Scientist: The target is bis(5'-nucleosyl)-tetraphosphatase [asymmetrical]: MPTEKSVGAIIYNRGKYLLLHYPQGHWGFPKGHIEKGETHMQTLRREVEEETGLVDLFQVKGFKEVIHYFFRKQGKIVYKEVTYYLFENNETKVTLSDEHDGFDWLPFHEAMARLTFQNAKEVLRKANAFIEESKKV

The starting antibody Fv is: VH: EVQLVQSGAEVKKPGASVKVSCKASGYTFTDYDMHWVRQAPGQGLEWIGGIIVHYGKPIYRRKFQGRVTMTADTSTSTVYMELSSLRSEDTAVYYCARAKQGTFDYWGQGTLVTVSS VL: DVQVTQSPSSLSASVGDRVTITCRSSQSLDDDDGNNYLSWYLHKPGKAPQLLIYEGSNLYSGVPDRFSGSGSGTDFTLTISSLQPEDFATYYCMQNNVRPRTFGQGTKVEIK

Where do they meet?

Colleague: The heavy chain sits against target His21, Asp101 to Phe103, Arg114 and Thr116. The light chain meets Gln24 in a target loop, and Lys31, Tyr69 and Lys80 on strands. Antibody residues are marked heavy or light and numbered sequentially along each chain; unmarked residues are the target's. All structures and binding changes here are computed, not measured.

Scientist: The first trial puts leucine in place of light Tyr37, which rests against Gln24. What happens?

Colleague: It is a large predicted loss, and the antibody cannot be placed reliably. The broad aromatic side chain probably supports that loop in a way leucine cannot.

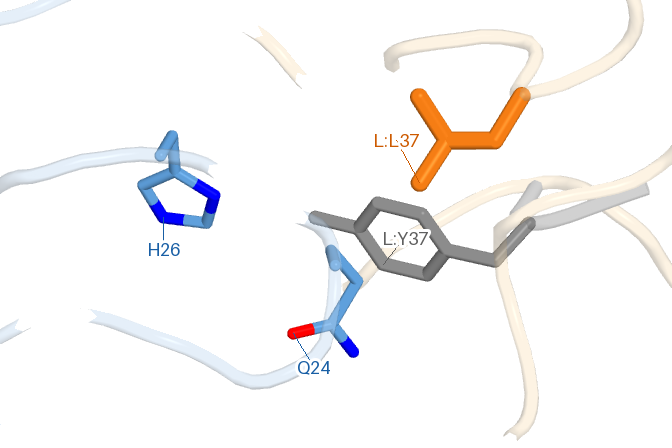
Leucine (orange) in place of light Tyr37 (gray), with target Gln24 and His26 (blue). Each close-up shows one of several predicted models, with close polar atoms joined by dashes; the description keeps to bonds found in a majority of the models.

Scientist: Light Asp33 forms salt bridges with Lys31 and Lys80 and hydrogen-bonds to Tyr69. What about valine in its place?

Colleague: That is a far poorer predicted binder, again without a trustworthy pose. The paired lysines likely need a negative partner.

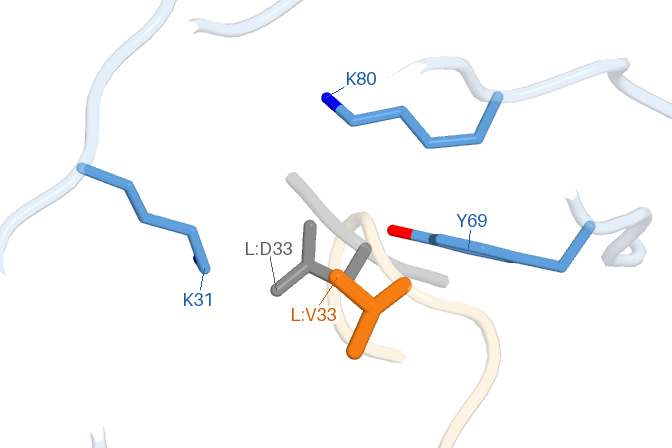
Valine in place of light Asp33, with target Lys31, Tyr69 and Lys80.

Scientist: And leucine in place of light Arg101, which grazes Pro23, Gln24 and Gly25?

Colleague: Predicted binding is about the same. Leucine makes no lasting contact, suggesting arginine adds little here. The starting design remains the parent, on which the next mutation is made.

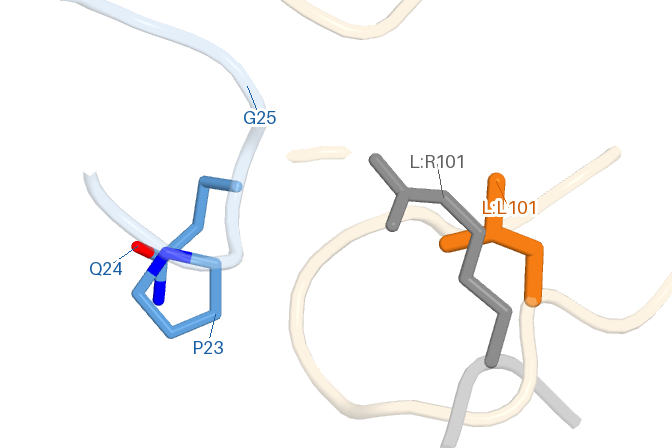
Leucine in place of light Arg101, with target Pro23, Gln24 and Gly25.

Scientist: Heavy Asp33 hydrogen-bonds to His21. How does threonine fare in its place?

Colleague: The prediction hardly moves. Threonine only brushes His21, but heavy Ile52 gains packing against Trp27, perhaps compensating.

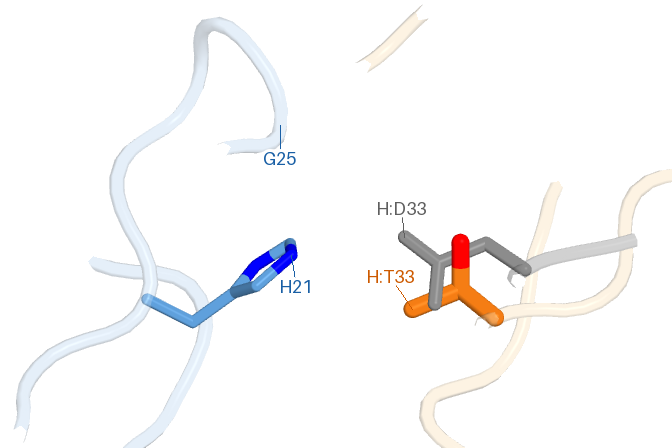
Threonine in place of heavy Asp33, with target His21 and Gly25.

Scientist: What about asparagine in place of heavy Gln101, which lies against Thr116?

Colleague: It is expected to be a stronger binder and becomes the parent. Asparagine touches both Thr116 and Phe117, so the shorter side chain may fit this loop better.

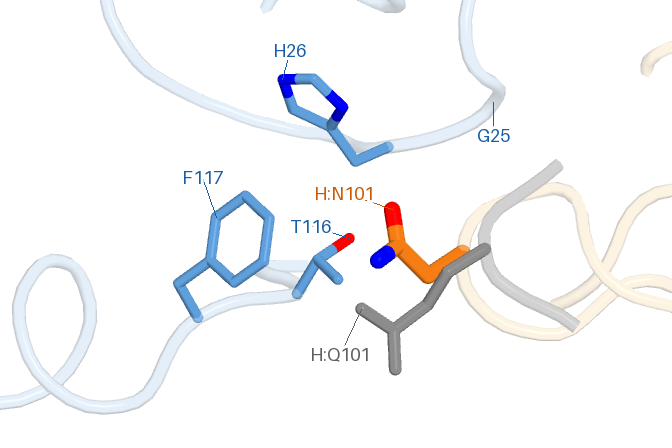
Asparagine in place of heavy Gln101, with target Thr116 and Phe117.

Scientist: Heavy His54 now contacts Trp27 and hydrogen-bonds to Asp104 and Arg114. What does proline do in its place?

Colleague: It brings a predicted gain and is kept. Proline retains only packing against Arg114, and heavy Lys57 loses a hydrogen bond to target Asp101's backbone. The contacts don't explain the gain, though proline might stiffen its loop.

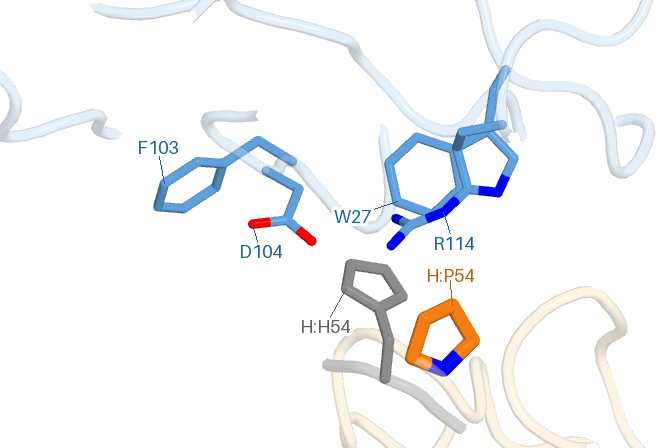
Proline in place of heavy His54, with target Trp27, Asp104 and Arg114.

Scientist: And leucine in place of heavy Tyr55, which covers Gly102 and Phe103?

Colleague: This better predicted binder becomes the parent. Leucine nestles against Trp27, Gly102 and Asp104, heavy Lys57 regains its bond, and light Arg99 forms a salt bridge with target Asp101. The smaller hydrophobic group may let its neighbours settle closer.

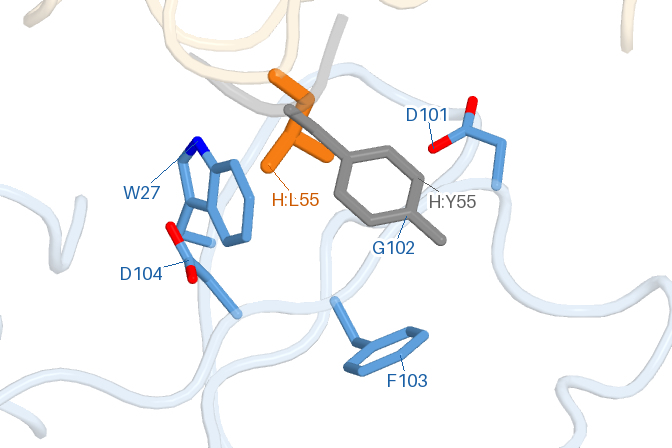
Leucine in place of heavy Tyr55, with target Trp27 and Asp101 to Asp104.

Scientist: What about asparagine in place of light Arg99, the residue making that salt bridge?

Colleague: Predicted binding holds level. Asparagine scarcely reaches target Pro23 and Asp101, so the bridge seems dispensable.

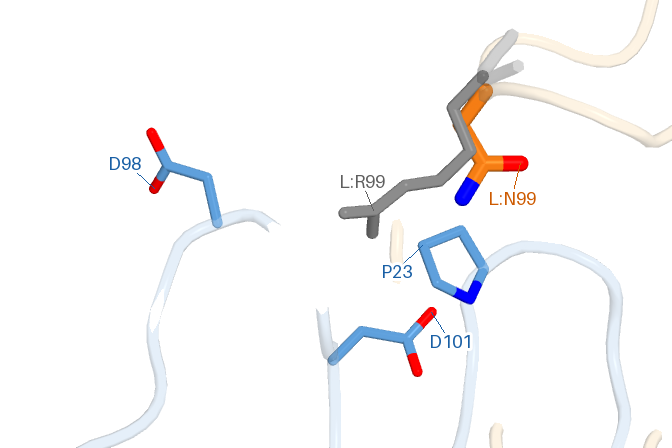
Asparagine in place of light Arg99, with target Pro23, Asp98 and Asp101.

Scientist: And glutamine in place of heavy Asp33, still bonded to His21?

Colleague: That is expected to be a weaker binder. Glutamine bonds to His21 and Gly25's backbone, but light Arg101 loses a bond to Pro23's backbone. The mutation may disturb how this loop sits between the chains.

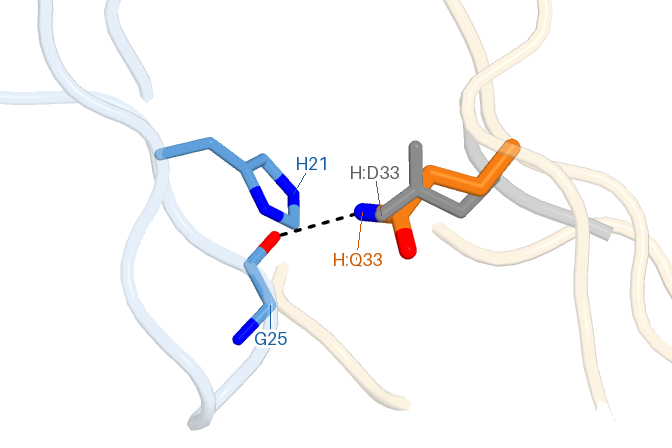
Glutamine in place of heavy Asp33, with target His21 and Gly25.

Scientist: Heavy Gly102 just skims Gln24 and Gly25. What happens with arginine in its place?

Colleague: The result is a predicted loss. Arginine contacts Gln24 and Phe117 and bonds to His26, but light Asp33 loses a bond to Tyr69, and light Asn97 one to Gln24. Light Asp32 gains a salt bridge to Lys73 yet approaches the like-charged Glu4. The bulk probably nudges the light chain aside.

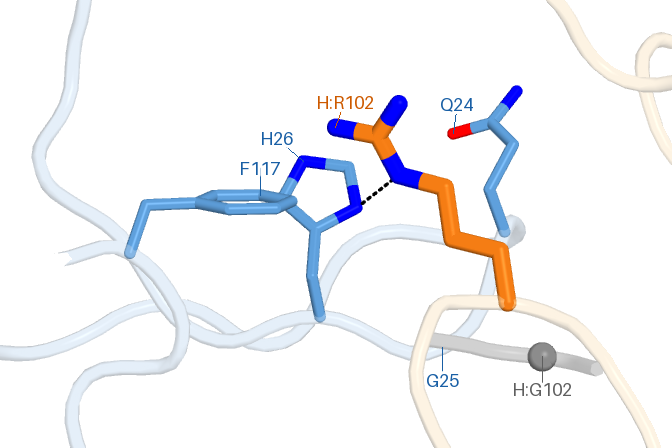
Arginine in place of heavy Gly102, with target Gln24, His26 and Phe117.

Scientist: How about histidine in place of heavy Lys57, which bonds to target Asp101's backbone?

Colleague: There is no clear predicted change. Histidine preserves that bond, while light Arg99 loses its salt bridge, which again appears to matter little.

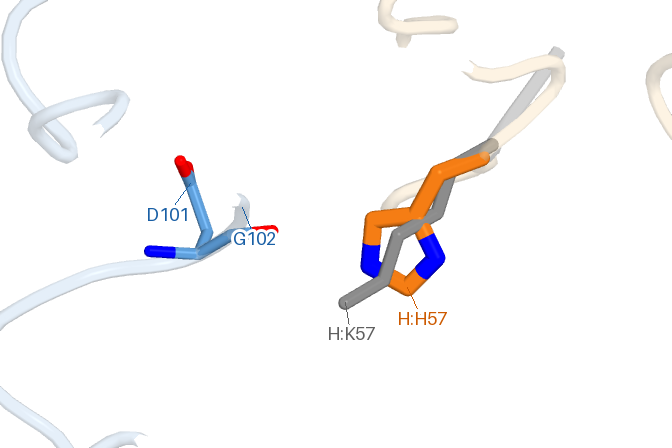
Histidine in place of heavy Lys57, with target Asp101 and Gly102.

Scientist: And leucine in place of that same backbone-bonded heavy Lys57?

Colleague: It too is neutral in the predictions, so lysine stays. Leucine only grazes target Asp101 and Gly102, suggesting the bond is optional.

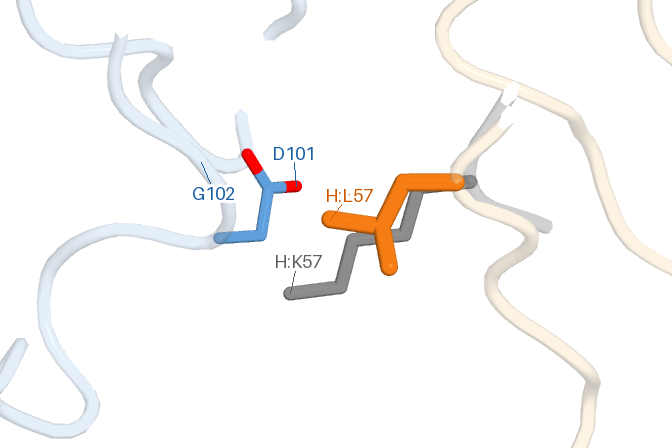
Leucine in place of heavy Lys57, with target Asp101 and Gly102.

Scientist: Heavy Asn101 now bonds to His26 and rests against Thr116 and Phe117. What about aspartate in its place?

Colleague: A predicted gain makes this the new parent. Aspartate itself touches the target only lightly, and light Asp33 loses a bond to Tyr69. However, heavy Lys100 bonds to Ala113's backbone, heavy Asp31 meets Ala113, and heavy Asp33 packs against His21. The benefit may come through these neighbours.

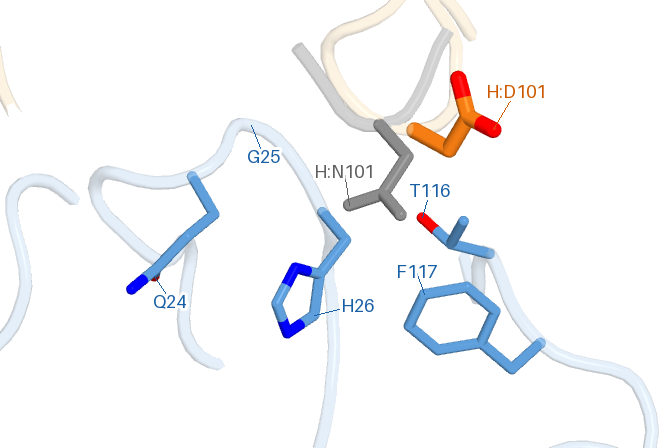
Aspartate in place of heavy Asn101, with target His26, Thr116 and Phe117.

Scientist: And serine in place of light Tyr37, which now lies against Gln24 and His26?

Colleague: It is expected to be a much weaker binder. Serine hardly reaches Gln24, and packing disappears between light Glu55 and Phe117, and between heavy Asp33 and His21. As with leucine, the missing tyrosine surface is the likely cause.

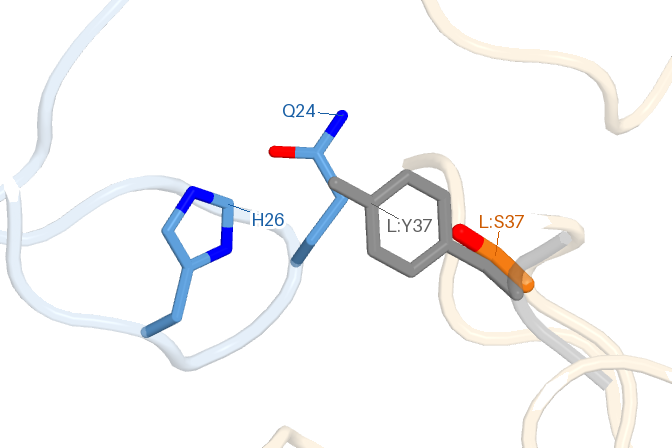
Serine in place of light Tyr37, with target Gln24 and His26.

Scientist: Light Asn97 bonds to Gln24 through both backbone and side chain. How does lysine fare in its place?

Colleague: Predicted binding is essentially unchanged. The backbone bond survives, though light Tyr37 loses packing against His26, and light Glu55 against Phe117. The side-chain bond seems unnecessary.

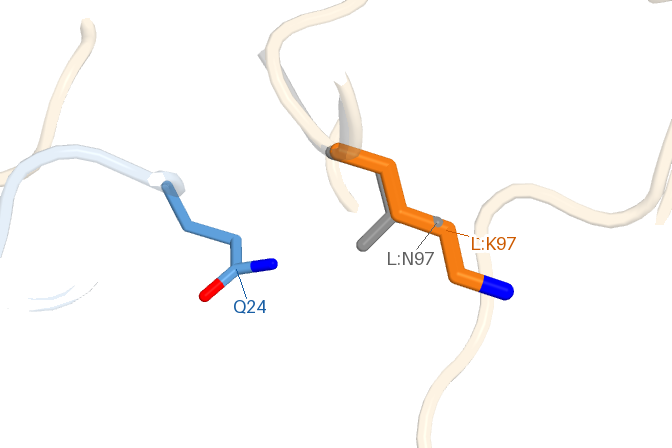
Lysine in place of light Asn97, with target Gln24.

Scientist: What about asparagine in place of heavy Asp33, now both bonded to and packed against His21?

Colleague: The predicted loss is large. The pose shifts, putting asparagine against Ala129 and Glu133, and heavy Lys100 loses its bonds to Ala113 and Arg114. Charge might matter, but neutral threonine's tolerance in an earlier parent means it cannot be the whole explanation.

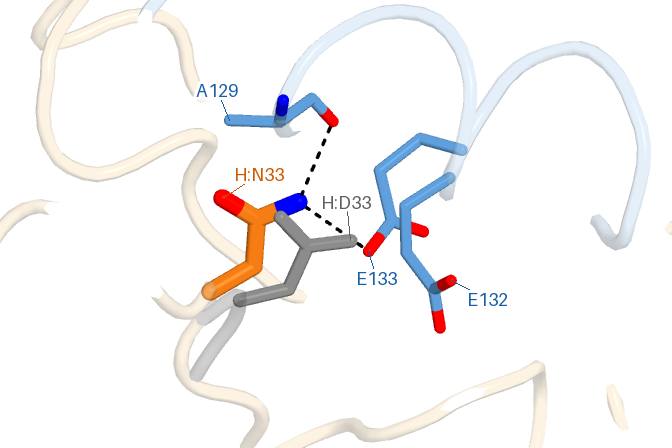
Asparagine in place of heavy Asp33, with the old binder overlaid on the new pose beside target Ala129, Glu132 and Glu133.

Scientist: And tyrosine in place of heavy Asp33, at that same His21 contact?

Colleague: That is a far poorer predicted binder. Tyrosine lies against His21 and Trp27 and bonds to the latter, but heavy Asp31 leaves Ala113, and heavy Lys100 loses bonds to Arg114 and Thr116. Accommodating the ring may cost more than its contacts repay.

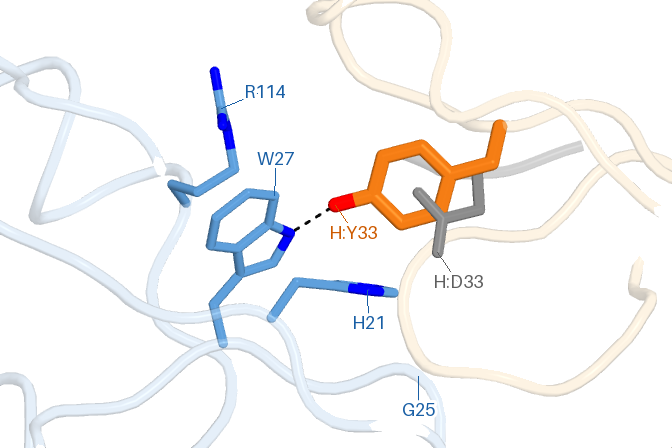
Tyrosine in place of heavy Asp33, with target His21, Trp27 and Arg114.

Scientist: Which design is best overall?

Colleague: The predictions favor this one: VH: EVQLVQSGAEVKKPGASVKVSCKASGYTFTDYDMHWVRQAPGQGLEWIGGIIVPLGKPIYRRKFQGRVTMTADTSTSTVYMELSSLRSEDTAVYYCARAKDGTFDYWGQGTLVTVSS VL: DVQVTQSPSSLSASVGDRVTITCRSSQSLDDDDGNNYLSWYLHKPGKAPQLLIYEGSNLYSGVPDRFSGSGSGTDFTLTISSLQPEDFATYYCMQNNVRPRTFGQGTKVEIK

It carries proline in place of heavy His54, leucine in place of heavy Tyr55 and aspartate in place of heavy Gln101. Its interface is modelled confidently, and it is expected to be a much stronger binder than the start.

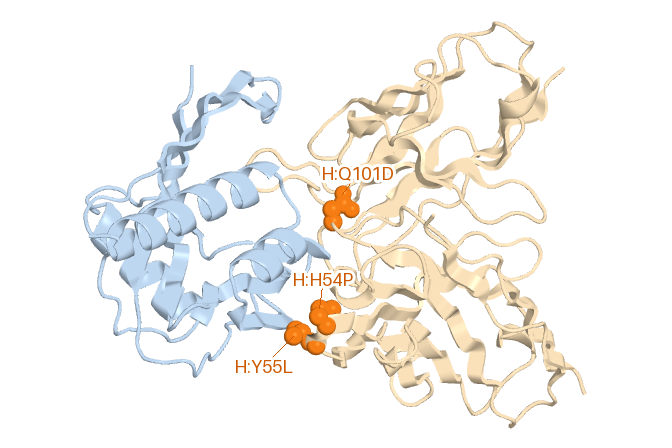
The final complex, with the target pale blue, the binder pale orange and side chains differing from the start as orange spheres.

Scientist: So what does this target want from a binder?

Colleague: The predictions favor tyrosine at light 37 against Gln24 and His26, and aspartate at light 33 facing Lys31 and Lys80. They also favor aspartate at heavy 33 beside His21, where threonine is the only tolerated replacement among those tried. Around these, they prefer rigid proline at heavy 54 against Arg114, hydrophobic leucine at heavy 55 against Trp27, and short, acidic aspartate at heavy 101.

Heavy 57 and light 97, 99 and 101 accept the mutations tried with little predicted effect. The predictions argue against removing the light-chain tyrosine or aspartate, putting arginine at heavy 102, or putting glutamine, asparagine or tyrosine at heavy 33, even when the new side chain makes extra contacts of its own.